A lone tyrosine sat on a strand of the target, a DUF3006 domain-containing protein from Hyphomicrobiales, offering its ring as a surface for side chains to lie against. Around it the site combined glycines and hydrophobic residues with several acidic groups and an arginine.

The target sequence was: MNEPIEIGFMAFLAEGREGIGAVRAVADGHIVIYVENGGEFSVPSSAIRSVHDDKVILDARHLDRRLLDAIGHAHDREDPKLVG

The starting design, a 93-residue minibinder, was: MELREDGIRVIIDEEKNIIDVFDDEGNLAYSDDPEKRGIVRLEIESIPGLRDPELRRRLRINARMIKANPELSPEQIIRILARLFRRFRRRLQ

In silico complex, binder last:
């Protein structure tokens, strides 16, 4: 970790992408991420790639499948091609 | 309720579950009140610092997180929201 993580930092799957959520809580060994339209998920500190500019960059390779599904389903729900 | 830090003002209507955020110049920088959406859009278009896509996204997502988590204290809420504008004030200098 590069900087102290605080509640309200934005969470990203990769640098340069749009944020997928915000830090809800910080604890020893893990953080809790609020995923827009997806609920809250615990993320181990080992799945945090970097922290800078009030951002937390996650390492998708170490994230739970449920969290990855929540991020993906938020995009699917908003897909304008639902009718065709 | 009304919260203040670093010139930022946050008004929360707990009954309607609405959050309004005013920047340090008094502009309505964010509101999730459907009746104020047009006003916020006009403010954003008129004020370069407020239309930054990253600021817009951070405000939206954090406001939603705050509304979803009633256990957050007033001190935590104002700290979260005021911090968003501190980054942008530095960039505007």
């Amino acid at each position: 970790m590069n900087e102290p993580i605080e509640i309200g930092f934005m969470a990203f799957l990769a640098e340069g992408r749009e944020g997928i959520g915000a830090v809800r809580a910080v604890a020893d060994g893990h953080i809790v991420i609020y995923v827009e339209n997806g609920g809250e998920f615990s993320v181990p500190s080992s799945a945090i790639r970097s922290v800078h500019d009030d951002k937390v960059i996650l390492d998708a390779r170490h994230l739970d499948r449920r969290l990855l599904d929540a991020i993906g389903h938020a995009h699917d729900r908003e897909d304008p091609k639902l009718v065709g | 309720m009304e919260l203040r830090e670093d010139g930022i003002r946050v008004i929360i209507d707990e009954e309607k579950n609405i959050i309004d955020v005013f920047d340090d110049e008094g502009n309505l920088a964010y509101s999730d009140d459907p009746e104020k959406r047009g006003i916020v859009r006009l403010e954003i278009e008129s004020i370069p610092g407020l239309r930054d896509p990253e600021l817009r996204r951070r405000l939206r997502i954090n406001a939603r997180m705050i509304k979803a988590n009633p256990e957050l204290s007033p001190e935590q809420i104002i700290r979260i929201l005021a911090r968003l504008f501190r980054r942008f004030r530095r960039r505007l200098q």

The binder's second helix crossed the target's strands, laying Ile61, Arg64 and Met65 against that tyrosine, Tyr34. The following loop met target Arg24, and the third helix reached target residues 6 to 9, Asp53 and Asp54. All structures and binding effects were computed, not measured. Each design made replacements in the best binder so far, called the parent sequence.

## Design 1: position 68

Versus the parent sequence, arginine in place of Ala68 was predicted to bind better. At the end of the second helix, alanine had only grazed target Tyr34. Arginine lay against the ring, made a backbone hydrogen bond with target Arg24 and formed a salt bridge with target Glu40. These gains apparently outweighed the polar contacts that binder Asn69 and Glu71 gave up, as Asn69 switched to bonding with the backbone of target Arg24. Arg68 was carried forward.

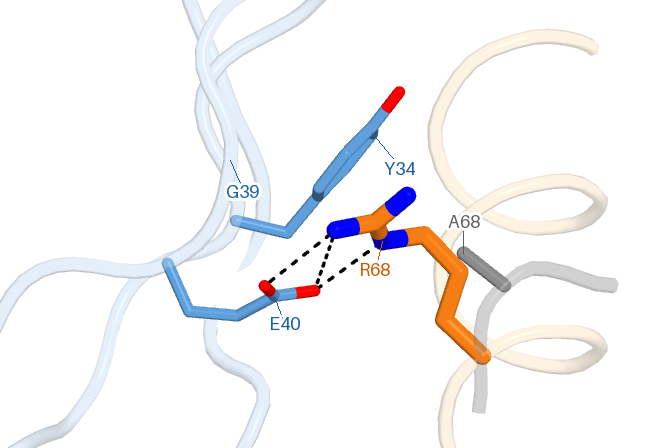
Arginine (orange) in place of Ala68 (gray), with target Tyr34, Gly39 and Glu40 in blue. Throughout, dashed lines are the polar contacts of just the one model drawn; a bond that most other predictions lack is treated as absent in the text.

## Design 2: positions 37, 58 and 62

The variant with glycine in place of Arg37, glutamate in place of Arg58 and isoleucine in place of Asn62 was a weaker predicted binder than the parent sequence. Position 37 made no lasting target contact, and position 58 still touched target Met10. Isoleucine added contact with that methionine but could not reproduce asparagine's hydrogen bond to the backbone of target Gly8, a plausible cost.

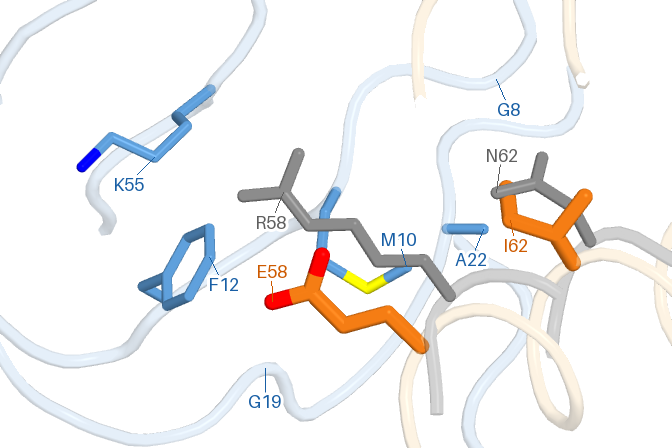
Isoleucine in place of Asn62 and glutamate in place of Arg58, near target Gly8 and Met10.

## Design 3: positions 64, 65 and 69

With lysine in place of Arg64, glutamine in place of Met65 and leucine in place of Asn69, the target was expected to be held far more weakly. The original residues had together covered target Tyr34 and Arg24 and paired with target Glu36. The variant could not be placed reliably on the target, so which contacts failed remained unknown.

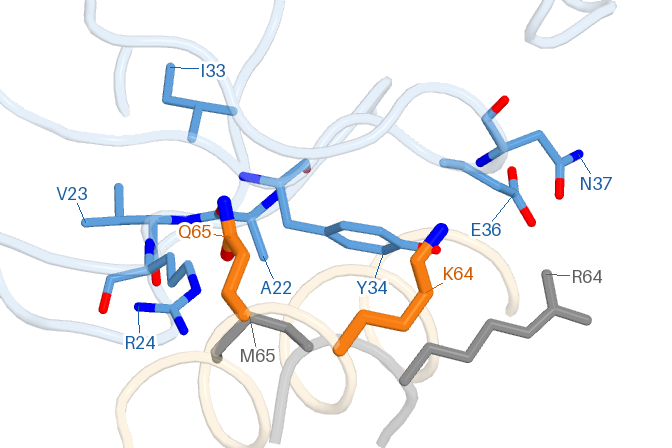
Glutamine in place of Met65 and lysine in place of Arg64, overlaid on the parent's pose near target Arg24, Tyr34 and Glu36.

## Design 4: positions 54, 60 and 64

Versus the parent sequence, aspartate in place of Glu54, proline in place of Arg60 and lysine in place of Arg64 were together modelled to bind worse. Binder position 54 had been marginal, and lysine preserved the contacts with target Tyr34 and Glu36. Proline removed another salt bridge to that glutamate and, lacking a backbone amide hydrogen, may have disturbed the second helix.

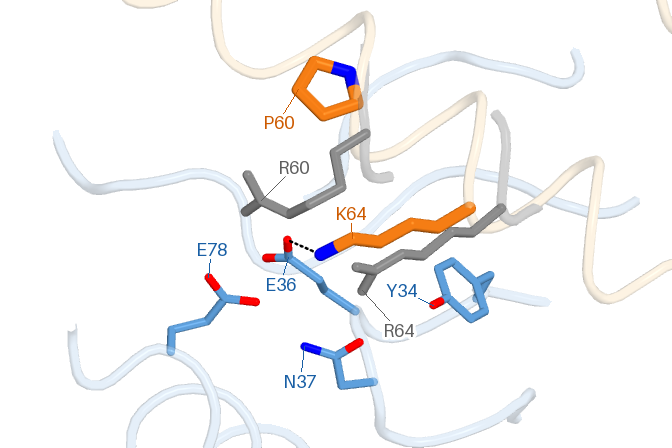
Lysine in place of Arg64 and proline in place of Arg60, with target Tyr34, Glu36 and Asn37.

## Design 5: positions 83, 87 and 91

The variant with leucine in place of Arg83, phenylalanine in place of Arg87 and glycine in place of Arg91 was computed to be a weaker binder than the parent sequence. Both new hydrophobic side chains on the third helix touched target Asp54, while position 91 stayed out of contact. Leucine surrendered a salt bridge to target Glu6 and a hydrogen bond to the backbone of target Ile7. Nonpolar contact was probably poor compensation on this acidic edge.

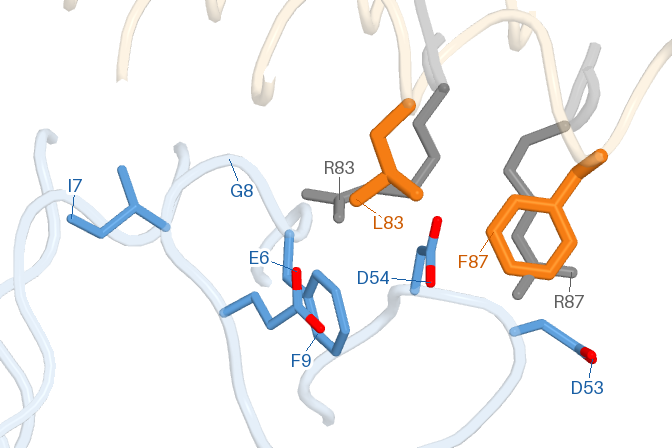
Leucine in place of Arg83 and phenylalanine in place of Arg87, near target Glu6, Phe9, Asp53 and Asp54.

## Design 6: positions 58, 61 and 69

With proline in place of Arg58, methionine in place of Ile61 and histidine in place of Asn69, the predicted hold on the target was far weaker. Isoleucine had fitted against target Gly21, Ala22, Tyr34 and Glu36, whereas methionine met only target Met10 and Glu36. Histidine bonded to target Arg24 and Glu40, but binder Arg68 lost its links to both. Proline may also have strained the helix, so the blame could not be assigned.

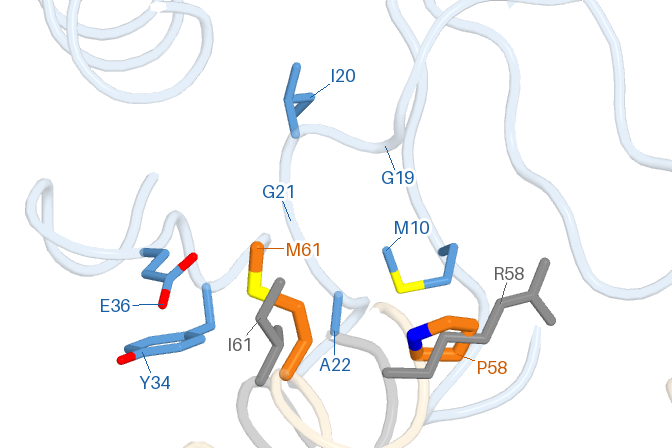
Methionine in place of Ile61 and proline in place of Arg58, with target Met10, Gly21, Tyr34 and Glu36.

## Design 7: positions 69, 72 and 87

Versus the parent sequence, glutamate in place of Asn69, valine in place of Leu72 and histidine in place of Arg87 were predicted to bind far worse. Glutamate gained a salt bridge with target Arg24, but lost the bond to its backbone and sat near the like charge of target Glu40. The shorter valine only brushed target Ile7, and histidine made no lasting contact. The new charge pair seemingly could not rescue a poorly seated loop.

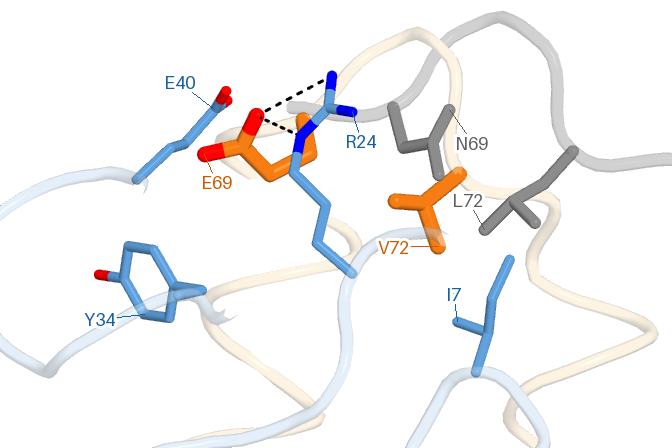
Glutamate in place of Asn69 and valine in place of Leu72, near target Ile7, Arg24 and Glu40.

## Design 8: positions 30, 58 and 62

The variant with glutamine in place of Tyr30, glutamate in place of Arg58 and leucine in place of Asn62 was a weaker modelled binder than the parent sequence. Position 30 lay outside the interface. As in design 2, a hydrophobic residue at 62 reached target Met10 but forfeited the hydrogen bond to target Gly8. Both designs also carried Glu58, leaving the two effects entangled.

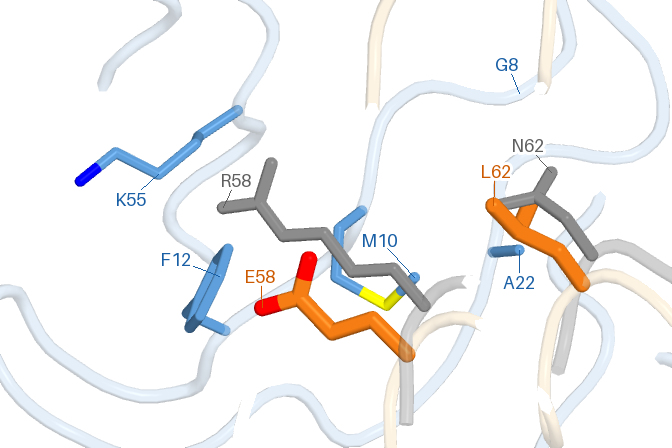
Leucine in place of Asn62 and glutamate in place of Arg58, with target Gly8, Met10 and Phe12.

## Design 9: positions 54, 62 and 68

With lysine in place of Glu54, leucine in place of Asn62 and lysine in place of Arg68, the target was expected to be held more weakly. Binder Lys54 found no stable partner, and leucine again lacked the bond to target Gly8. Binder Lys68 kept the contacts with target Arg24 and Tyr34 but missed target Glu40, perhaps through shorter reach. Binder Arg64 also lost its salt bridge to target Glu36.

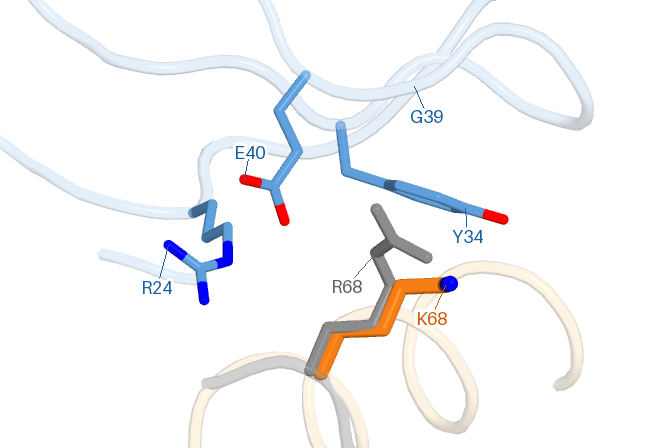
Lysine in place of Arg68, beside target Arg24, Tyr34 and Glu40.

## Design 10: positions 57, 76 and 91

Versus the parent sequence, valine in place of Arg57, tyrosine in place of Gln76 and aspartate in place of Arg91 were computed to bind worse. Arginine had rested against target Glu18 and Gly19, whereas the short valine merely skimmed target Met10. Tyrosine settled against target Ile7, and position 91 remained free. Binder Arg68 also lost its links to target Arg24 and Glu40, suggesting a looser fit along the second helix.

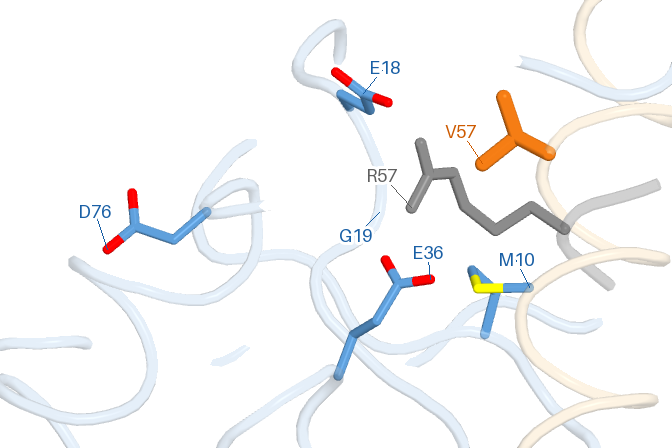
Valine in place of Arg57, near target Met10, Glu18 and Gly19.

## Design 11: positions 64, 68 and 83

The variant with serine in place of Arg64, glutamate in place of Arg68 and tyrosine in place of Arg83 was a weaker predicted binder than the parent sequence. Serine and glutamate each hydrogen-bonded to target Tyr34, while the new tyrosine made only glancing contact. Salt bridges to target Glu36, Glu40 and Glu6 disappeared with the arginines, which probably cost more than the new bonds returned.

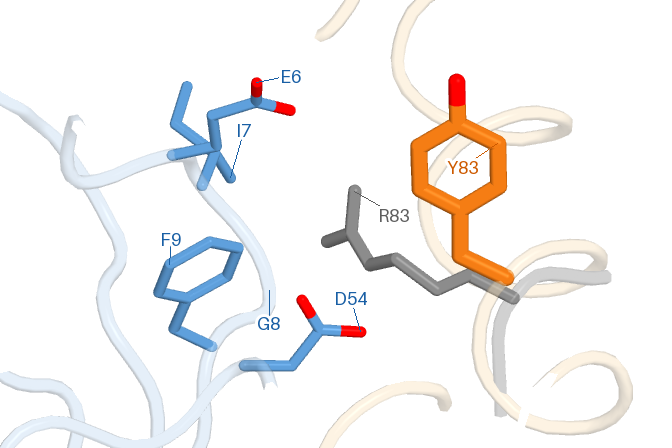
Tyrosine in place of Arg83, with target Glu6, Phe9 and Asp54.

## Design 12: positions 14, 47 and 58

With tyrosine in place of Glu14, asparagine in place of Ile47 and alanine in place of Arg58, the target was predicted to be held more tightly. Loop positions 14 and 47 lay outside the interface, and alanine touched target Met10 just as arginine had. The contacts therefore did not explain the gain. All three replacements entered the parent sequence.

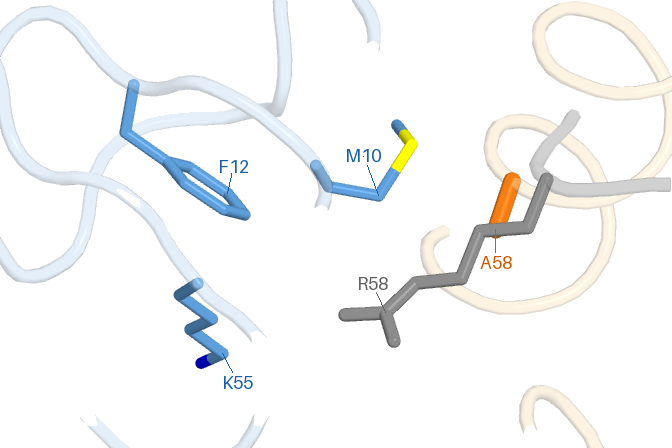
Alanine in place of Arg58, near target Met10, Phe12 and Lys55.

## Design 13: positions 41, 65 and 69

Versus the updated parent sequence, glutamine in place of Arg41, phenylalanine in place of Met65 and arginine in place of Asn69 were modelled to bind far worse. Position 41 had no target partner. Phenylalanine, stiffer than methionine, lost contact with target Tyr34. Arginine paired with target Glu40 but brought positive charge beside target Arg24 and dropped the bond to its backbone. Binder Ile61 and Asn62 also lost contacts, hinting that the helix sat less well.

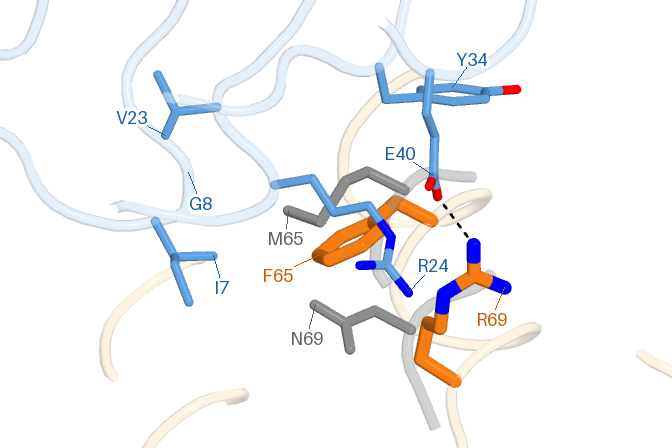
Phenylalanine in place of Met65 and arginine in place of Asn69, with target Ile7, Arg24, Tyr34 and Glu40.

## Design 14: position 58

The variant with glutamate in place of Ala58 was computed to be a weaker binder than the parent sequence. Both residues touched target Met10, so no lost contact accounted for the result. A carboxylate may have been costly to strip of water beside that nonpolar side chain. This isolated replacement also made Glu58 a possible contributor in designs 2 and 8.

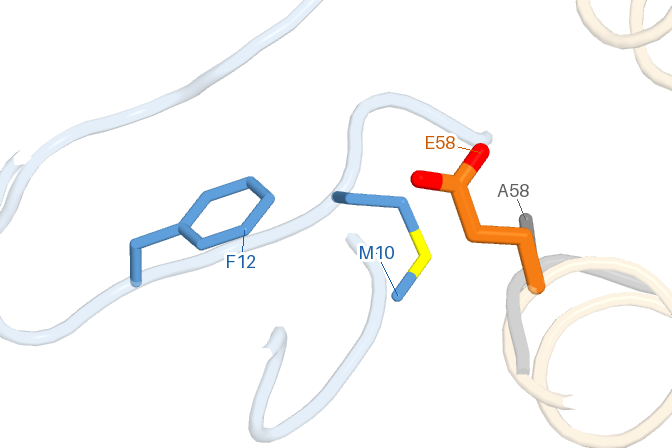
Glutamate in place of Ala58, beside target Met10 and Phe12.

## Design 15: positions 60, 62 and 80

With histidine in place of Arg60, glutamine in place of Asn62 and valine in place of Ile80, the expected hold on the target was weaker. Glutamine preserved the bond to target Gly8, and valine still met target Ile7 and Gly8. Histidine, shorter than arginine and mostly neutral, lost the salt bridge to target Glu36. That was a plausible cause, although binder Met65 and Arg68 also shed contacts.

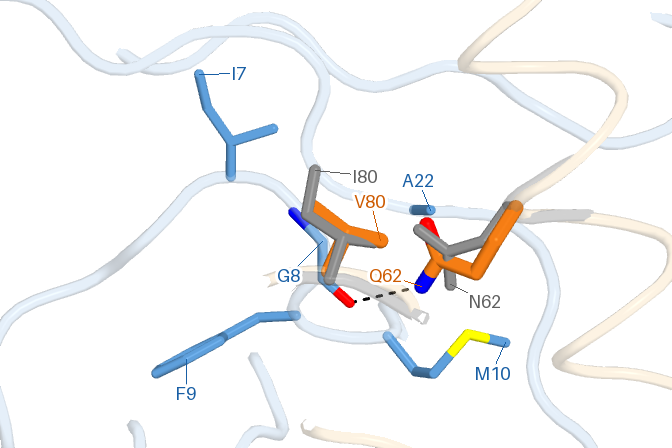
Glutamine in place of Asn62 and valine in place of Ile80, near target Ile7, Gly8 and Met10.

## Design 16: positions 5, 12 and 43

Versus the parent sequence, lysine in place of Glu5, valine in place of Ile12 and asparagine in place of Glu43 were predicted to bind better. These positions, in the first two strands and the first helix, made no lasting target contact, although binder Arg79 gained a salt bridge to target Glu6. A more positive binder may have suited the acidic site, but any such effect was indirect. All three replacements were kept.

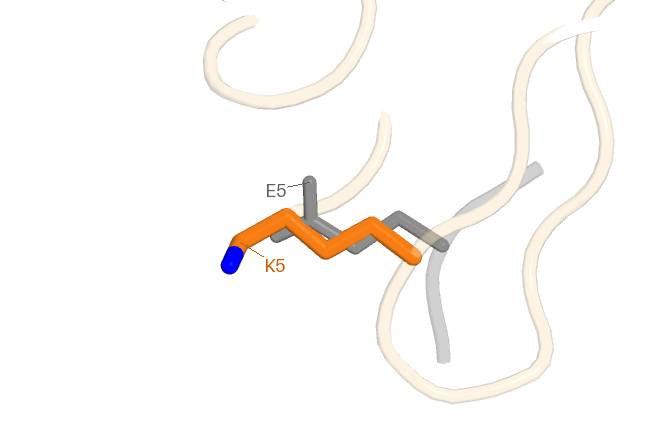
Lysine in place of Glu5, with no target residue close enough to be drawn.

## Design 17: positions 57, 69 and 86

The variant with leucine in place of Arg57, methionine in place of Asn69 and proline in place of Arg86 was a weaker modelled binder than the parent sequence. Leucine and methionine added contact with target Met10 and Ile7, respectively. However, salt bridges to target Glu18 and Asp54 vanished, as did asparagine's bond to the backbone of target Arg24. Those losses, perhaps with a proline kink in the third helix, probably dominated.

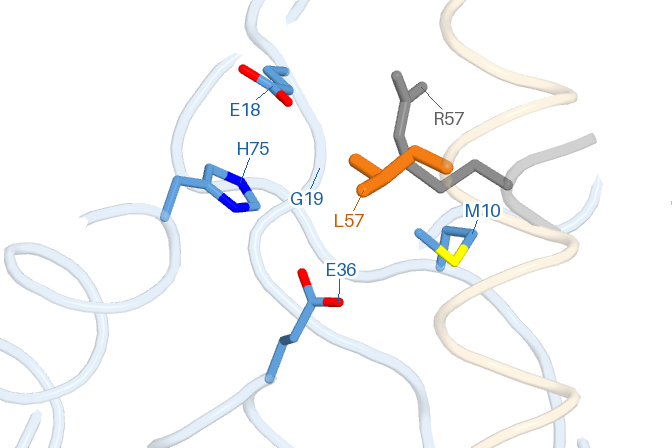
Leucine in place of Arg57, with target Met10, Glu18 and Gly19.

## Design 18: positions 69, 72 and 80

With glutamate in place of Asn69, serine in place of Leu72 and valine in place of Ile80, the target was predicted to be held far more weakly. As in design 7, glutamate exchanged the backbone bond to target Arg24 for a salt bridge, and binder Arg68 lost its own bond there. Serine scarcely reached target Ile7, which the valine and binder Met65 both left. Binder Ile77 moved against it, apparently without making up the loss.

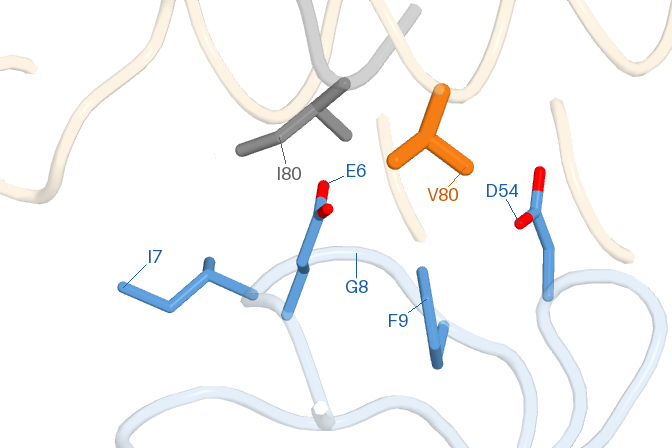
Valine in place of Ile80, near target Ile7, Gly8 and Phe9.

## What the target favored

Design 16 was the best overall, with a confidently modelled interface and far better predicted binding than the start. It carried Lys5, Val12, Tyr14, Asn43, Asn47, Ala58 and Arg68.

Its sequence was: MELRKDGIRVIVDYEKNIIDVFDDEGNLAYSDDPEKRGIVRLNIESNPGLRDPELRRALRINARMIKRNPELSPEQIIRILARLFRRFRRRLQ

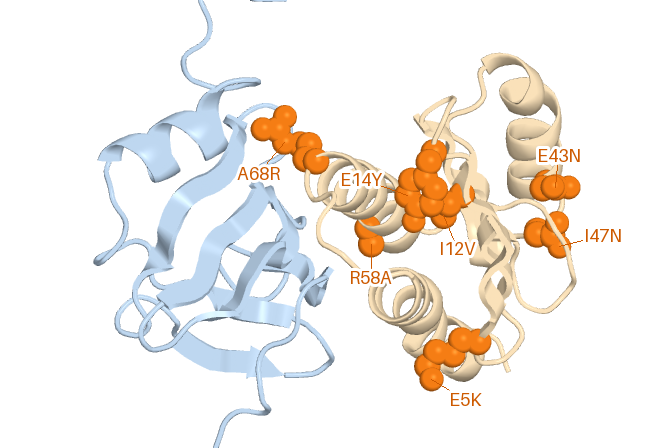
The final complex, with the target pale blue, the binder pale orange and side chains differing from the start as orange spheres.

The predictions favored a hydrophobic centre, with binder Ile61 and Met65 against target Tyr34, and binder Leu72 and Ile80 covering target Ile7. Beside it they favored neutral amides bonded to the target's backbone: Asn62 to target Gly8 and Asn69 to target Arg24. Around the edge, binder arginines met target acids, pairing Arg57 with Glu18, Arg60 and Arg64 with Glu36, Arg68 with Glu40, Arg79 and Arg83 with Glu6, and Arg86 with Asp54.

Only the preferences for arginine over alanine at 68 and alanine over glutamate at 58 were isolated; the rest were inferred from contacts and combined replacements. On that evidence, the predictions disfavored prolines in the contacting helices, either charge at 69, shorter side chains at 72, and hydrophobic contact gained at the expense of a backbone hydrogen bond or a salt bridge.